# Designing a minibinder against a CDGSH iron-binding domain

A phenylalanine on a strand is the landmark of this site on a bacterial iron-binding zinc finger protein of the CDGSH type. With a proline and a cysteine from nearby loops, it forms a nonpolar patch, flanked by another strand and by a helical histidine and asparagine.

Target sequence: MDEVRIAQRGPYAVDVCAGQDYFWCRCGRSARQPFCDGSHQGTGLRPLKLHAERSETLFFCGCKHSHTPPLCDGTHNDL

Starting binder sequence: SVIRLIRELMKALRLDASPKDLRRILRRILKSKKLSKKQKMIIRDHTLFLIFLQEQMKKHGKKLKKRYKRIYRADKKNFINILKEIIKEVEN

A model of the two together, with the target as the first chain:
């Protein structure tokens, strides 16, 4: 299993739509941060699905070290 | 100039400015043609996150409020340092 890569040291603010599924990039290699583009293949790391129950702004983890994935918890400040 | 607006944002952050004031300054920064898209999104996403943390501190009781306050203080400090680096990038 490959190491997680920091995509950025800060959250990605995304306006999610109710009823939509979002696939968070866990490995940090996606060119379409914060979401999966298939770059995880061969790493042993899989994207994490988030189902949006309502339309809102969510703060996705960019450092990929959050203790509440896929959402930011401030961990990027400690790296 | 955009540097003046970024310094205005840093001053507002140090004074724990309201979400209304932070959004007003952010809108002016995002209109600038002197910043890259990446720089604008970094500024936007951090500013919105700090606003979110301010709202969480108002919404929750003592234990959660303390946790959000710790995250807010750390993120504000790091964001001010990020803004200083963006100023250097613009000046060069």
């Amino acid at each position: 299993m490959d190491e997680v890569r920091i995509a950025q040291r800060g959250p990605y603010a995304v306006d999610v739509c109710a009823g939509q599924d979002y696939f968070w990039c866990r490995c940090g290699r996606s060119a379409r941060q914060p979401f999966c583009d298939g770059s995880h293949q061969g790493t042993g790391l899989r994207p994490l699905k988030l189902h949006a129950e309502r339309s809102e702004t969510l703060f996705f983890c960019g450092c990929k070290h959050s203790h509440t994935p896929p959402l930011c918890d401030g961990t990027h400040n400690d790296l | 100039s955009v540097i003046r607006l970024i310094r205005e944002l840093m001053k507002a952050l140090r004074l724990d400015a309201s979400p209304k004031d932070l959004r007003r300054i952010l809108r002016r920064i995002l209109k600038s043609k002197k910043l890259s898209k990446k720089q604008k999104m970094i500024i936007r996403d951090h500013t919105l996150f700090l606003i979110f943390l301010q709202e969480q501190m108002k919404k929750h009781g003592k234990k959660l409020k303390k946790r959000y306050k710790r995250i807010y203080r750390a993120d504000k400090k790091n964001f001010i340092n990020i803004l200083k680096e963006i100023i250097k990038e613009v000046e060069n």

The 92-residue binder faced the site with its third and fourth helices. Structures and outcomes alike were computed, so every change in binding here is a prediction rather than a measurement. A script chose the mutations and applied them to the best sequence so far, called the working design.

## 1. F49M

Binder F49, on helix 3, lay against target P11, F59 and C72. Replacing it with methionine was predicted to weaken binding. The mutant could not be placed reliably on the target, but a flexible chain plausibly covered this patch less well than a broad, rigid ring.

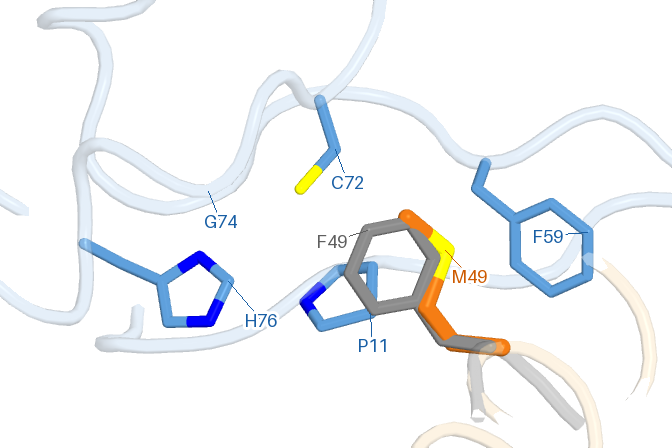
F49M is shown with the old side chain gray, the new one orange, and target P11, F59, C72, G74 and H76 blue. Throughout, dashed lines are the polar contacts of just the one model drawn; the text goes by what most predictions agree on, which may be fewer bonds.

## 2. L48T, F49M and F52Y

Binder L48, F49 and F52 all met target F59, with F49 also reaching P11 and C72. This design ranked far below the start, and its binding geometry was uncertain. Since the loss exceeded that of F49M alone, the added mutations probably contributed, perhaps by bringing hydroxyl groups into a nonpolar cluster.

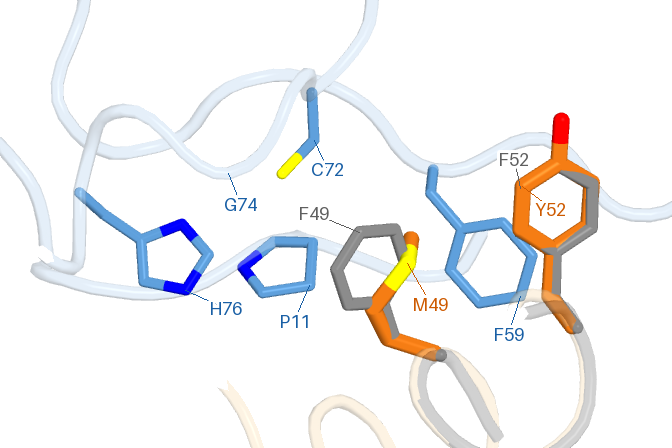
F49M and F52Y are overlaid on the working design's pose, near target P11, F59 and C72.

## 3. D45E

Binder D45, on helix 3, rested against target Y12 and A13 and hydrogen-bonded to the A13 backbone. The glutamate version was expected to be a much weaker binder. No dependable complex emerged. Glutamate keeps the charge and adds one methylene, which suggested that there was little room beside this strand.

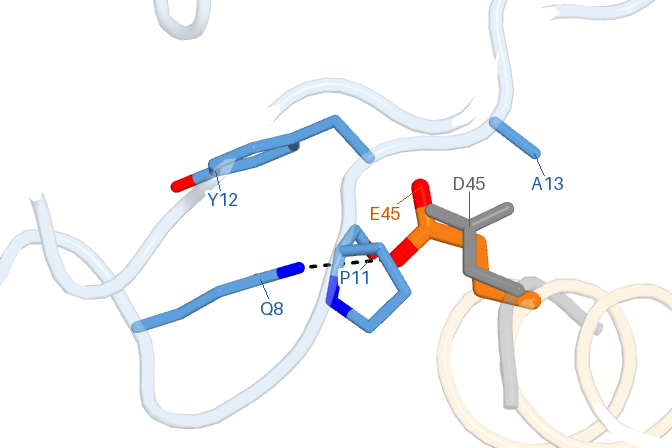
D45E appears beside target Q8, P11, Y12 and A13.

## 4. R44Q, L48Y and I71F

On binder helix 3, R44 grazed target A13 and D15, while L48 contacted F59. On helix 4, I71 skimmed target D73, G74 and N77. Together the mutations were predicted to weaken binding greatly. The new rings may have crowded the interface, though without a trustworthy structure that effect could not be separated from losing the arginine.

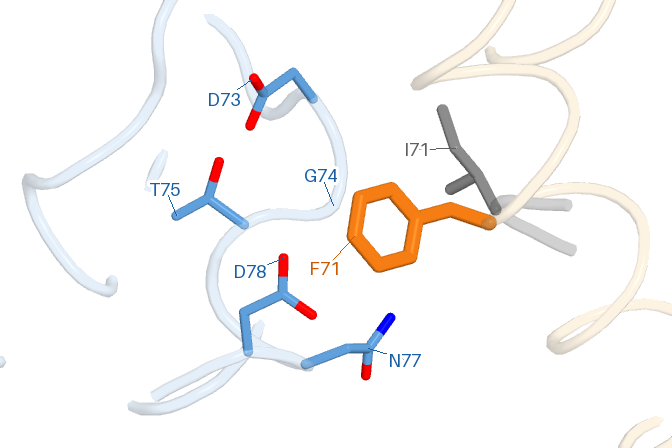
I71F is drawn with target D73, G74, T75, N77 and D78.

## 5. D45E and D75H

Binder D45 sat against target Y12 and A13, and binder D75, on helix 4, hydrogen-bonded to target H76 and N77. The double mutant ranked lower than the start. The drop was smaller than with D45E alone, but no reliable contacts were available to explain why.

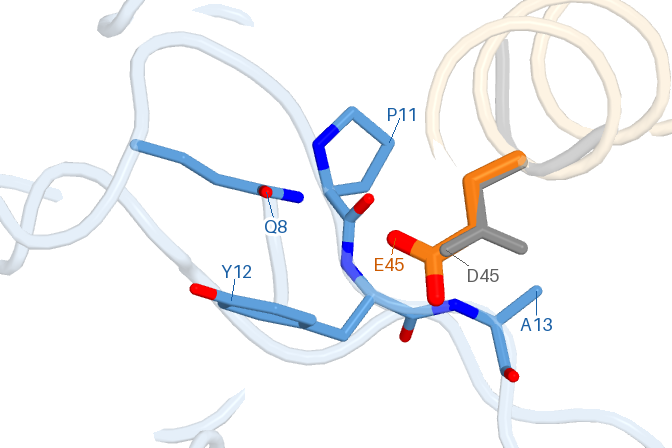
D45E is superposed on the working design's pose, with target Q8, P11, Y12 and A13.

## 6. L48V and A74V

Binder L48 leaned on target F59, and binder A74, on helix 4, on target N77. With valine at both positions, predicted binding fell sharply, and the binder's placement became uncertain. Valine has a shorter reach than leucine, is bulkier than alanine and suits a helix less well than either, so both mutations were plausible causes.

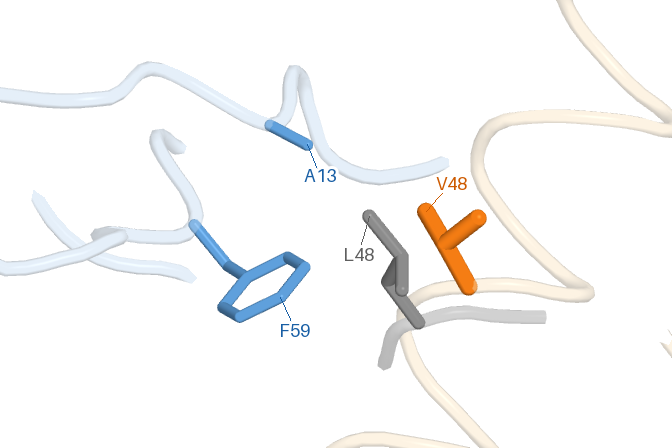
L48V is shown next to target A13 and F59.

## 7. I71A, A74S and D75N

These mutations all lay on binder helix 4, where I71 brushed target D73, G74 and N77, A74 touched N77, and D75 bonded to H76 and N77. The result was expected to be a weaker binder. It had no well-defined position on the target. Losing nonpolar surface or the negative charge might have loosened this edge of the interface.

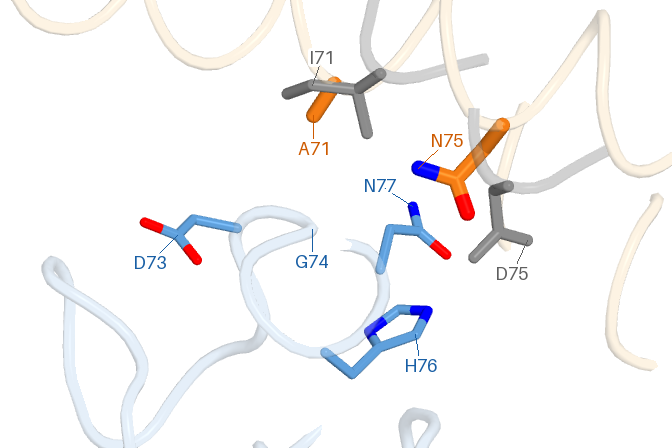
D75N and I71A appear with target D73, G74, H76 and N77.

## 8. R44M, H46Y and F52W

Along binder helix 3, R44 made glancing contact with target A13 and D15, as did H46 with target R9, G10, P11 and H76. Binder F52 lay against target F59. This combination ranked much lower and gave no credible arrangement of the complex. The larger rings may have been hard to accommodate, or the arginine's charge may have been missed.

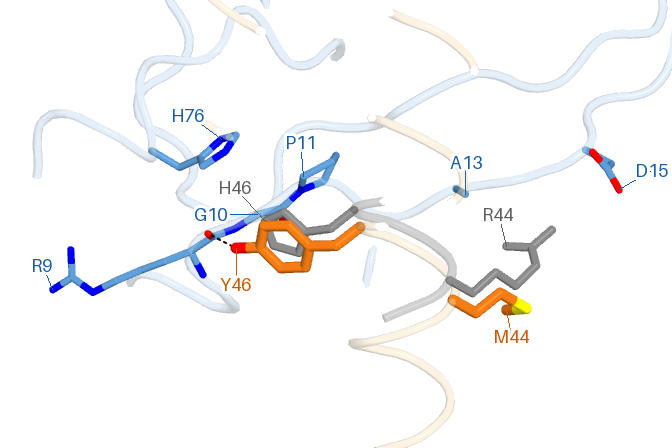
H46Y and R44M are drawn among target R9, G10, P11, A13, D15 and H76.

## 9. I71L, D75H and I82Q

Binder D75 supplied helix 4's hydrogen bonds to target H76 and N77. Binder I71 only skirted target D73, G74 and N77, and binder I82 scarcely reached target R9. The mutations were predicted to weaken binding, so the start remained the working design. The geometry was unresolved, but as in designs 5 and 7, removal of the carboxylate at 75 was a possible contributor.

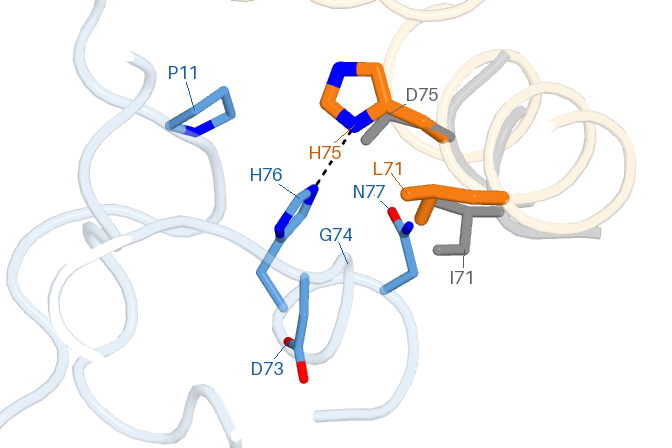
D75H and I71L are shown with target P11, D73, G74, H76 and N77.

## 10. M41Q and L50I

Neither M41 nor L50, both on binder helix 3, had a persistent contact with the target. The pair of mutations ranked higher, and this became the working design.

Binder Q41 now hydrogen-bonded to target Q8 and lay against Y12, whereas I50 still made no lasting contact. Glutamine has about the reach of methionine but ends in an amide that can donate and accept hydrogen bonds. That made it the likelier source of the gain, although it was not tested alone.

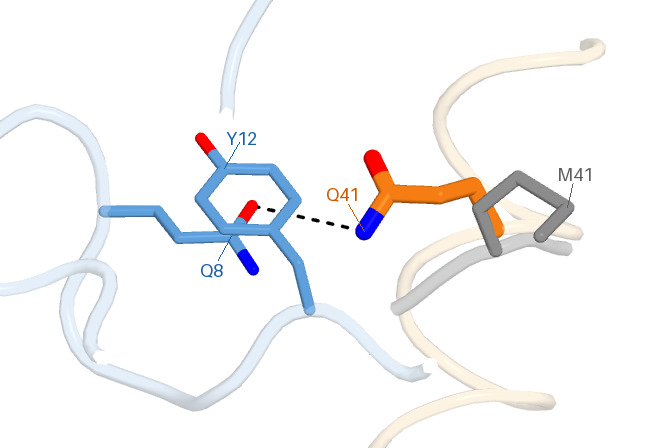
M41Q appears alongside target Q8 and Y12.

## 11. F52H, D75E and N78G

Binder F52 contacted target F59, binder D75 bonded to target H76 and N77, and binder N78 also bonded to N77. These mutations were predicted to strengthen binding greatly, and all were carried forward.

H52 kept a ring against target F59, and E75 retained the hydrogen bonds to H76 and N77. G78 hardly reached N77, while binder I71 settled against target D73. A longer acid and a smaller neighbour may have let helix 4 sit more comfortably, but no single mutation could be credited.

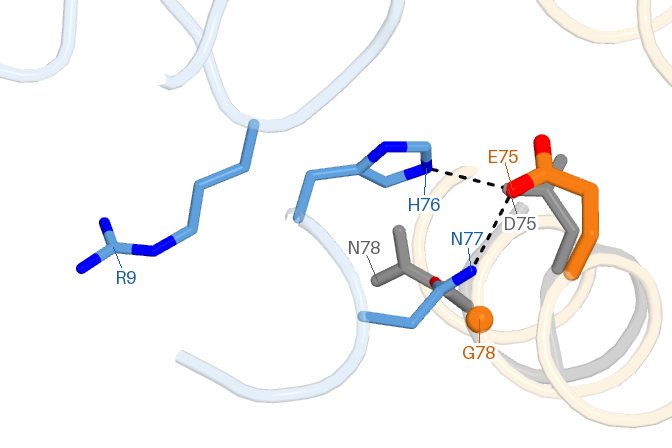
D75E and N78G are drawn with target R9, H76 and N77.

## 12. D45G

Binder D45 still lay against target Y12 and A13, with its hydrogen bond to the A13 backbone. Removing the side chain gave what was expected to be a stronger binder, which became the working design.

G45 only grazed target P11, A13 and F59. However, binder R44 now bonded to the A13 backbone and formed a salt bridge with target D15. Binder F49 also reached target G74, although I71 lost its packing against D73. Glycine usually costs helix stability, but here it probably let helix 3 approach the strand more closely, which would also fit the poor showing of the longer glutamate.

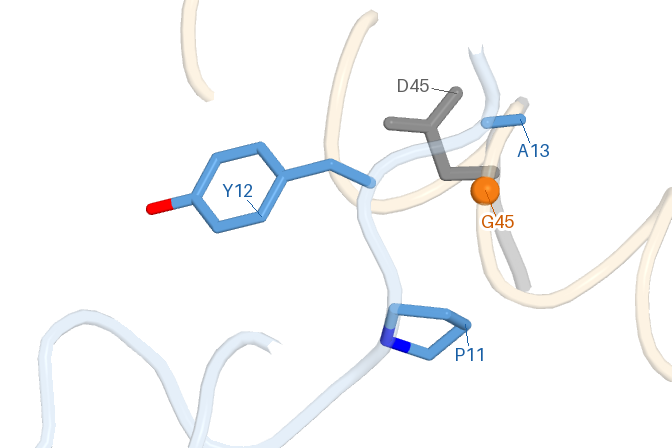
D45G is shown against target P11, Y12 and A13.

## 13. F49V and I82K

Binder F49 now covered target P11, F59, C72 and G74, while binder I82 lay at the fringe of target R9. The design ranked far lower and could not be positioned with confidence. Valine was probably too short to stand in for the ring, and a lysine near R9 may have added charge repulsion.

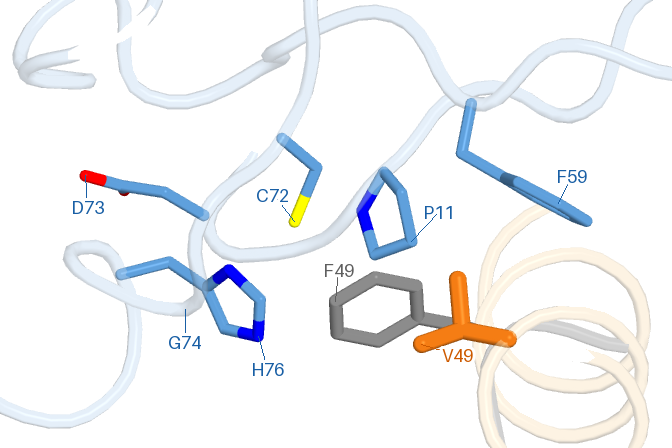
F49V appears among target P11, F59, C72, D73, G74 and H76.

## 14. A74E

The methyl group of binder A74 rested on target N77. Glutamate here was predicted to weaken binding. E74 made only marginal contact with N77, and binder F49 lost its contact with target G74. A compact side chain apparently fitted this spot better than a long, charged one, and the disturbance seemed to extend to the central patch.

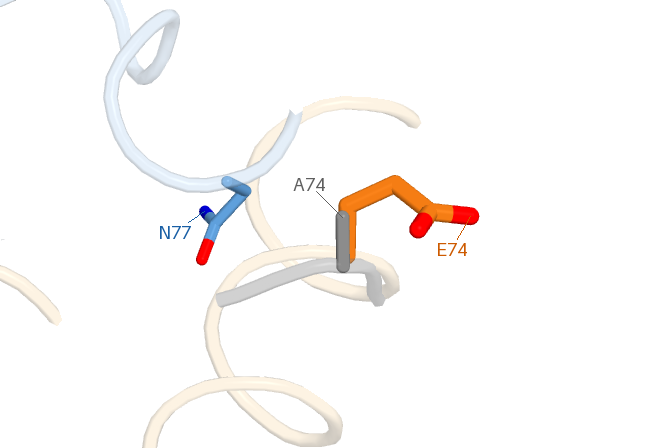
A74E is drawn beside target N77.

## 15. R44M, H52W and A74S

Binder R44 held the target's A13 backbone and D15, binder H52 met target F59, and binder A74 met target N77. This mutant was expected to be a far weaker binder.

M44 had no stable target contact, W52 stayed against F59, and S74 merely brushed target N77 and D78. Binder Q41 lost its bond to Q8, and F49 exchanged target G74 for H76. Methionine cannot reproduce arginine's polar interactions, a likely cost, though the other mutations may have shared in the loss.

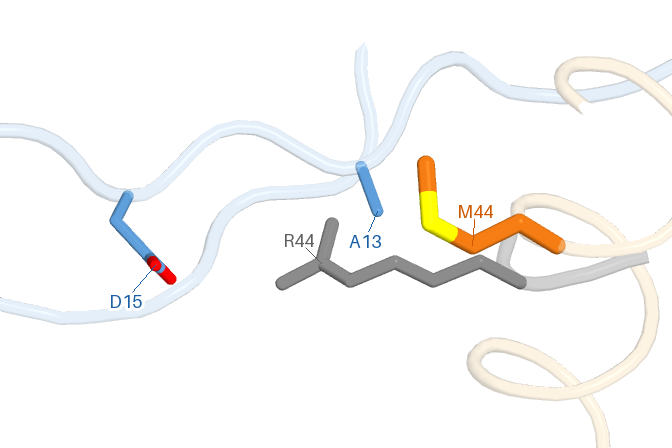
R44M is shown with target A13 and D15.

## 16. H52F and E75D

Binder H52 sat against target F59, and binder E75 bonded to target H76 and N77. Restoring the starting residues at both positions put the design far below the working one.

F52 and D75 kept those same partners, while binder L48 gained contact with target A13 and F49 lost G74. These modest shifts did not explain so large a drop. The result did imply that H52, E75 or both mattered once the two glycines were present.

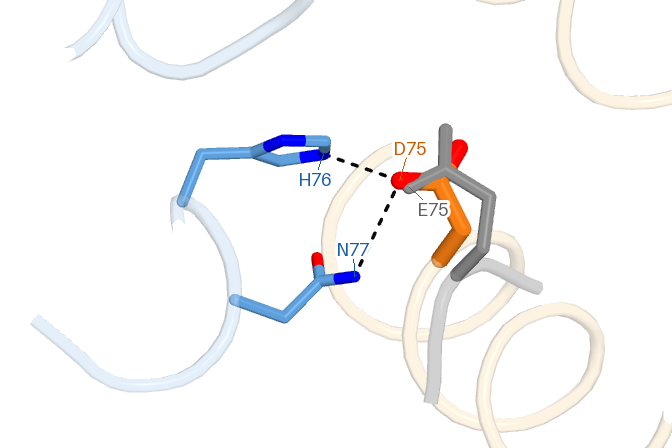
E75D appears next to target H76 and N77.

## 17. G45V, F49I and I82S

Binder G45 lightly touched target P11, A13 and F59, F49 covered the central patch, and I82 just reached target R9. The mutations were predicted to weaken binding severely, and no reliable complex was obtained. Valine may have refilled the space beside the strand, while isoleucine lacked the flat face of phenylalanine, but their effects were not separated from that of I82S.

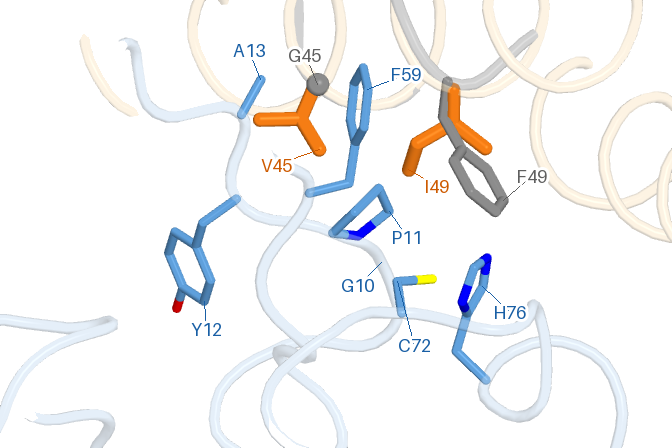
F49I and G45V are overlaid on the working design's pose, with target P11, Y12, A13, F59 and C72.

## What this target wants from a binder

Design 12 was the best overall. It carried M41Q, D45G, L50I, F52H, D75E and N78G, ranked far above the start and had a confidently predicted interface.

Final binder sequence: SVIRLIRELMKALRLDASPKDLRRILRRILKSKKLSKKQKQIIRGHTLFIIHLQEQMKKHGKKLKKRYKRIYRAEKKGFINILKEIIKEVEN

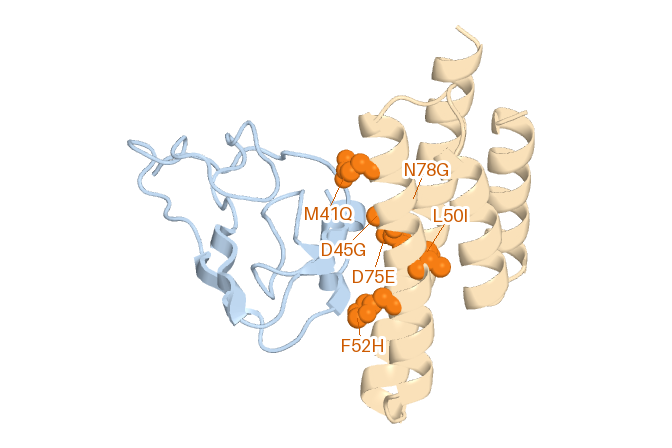
The final complex is shown with the target pale blue, the binder pale orange and the side chains that differ from the start as orange spheres.

At the centre, the predictions favored phenylalanine at binder position 49, spread over target P11, F59, C72 and G74, with binder L48 and H52 also against F59. Toward the flanking strand, they favored an amide at 41 for target Q8 and Y12, arginine at 44 for the A13 backbone and D15, and glycine at 45, apparently to make room. On helix 4, the preferred set was a small alanine at 74 against target N77 and glutamate at 75 bonding to H76 and N77, accompanied by glycine at 78.

The clearest things to avoid, each tested alone, were methionine at 49 and glutamate at 45 or 74. Other aliphatic residues at 49, replacements of R44 or L48, tryptophan at 52 and loss of the acid at 75 also ranked lower, but only in combinations. Overall, the predictions favored an aromatic centre, polar side chains long enough to reach the rim, and little bulk where the binder's helices passed close to the target.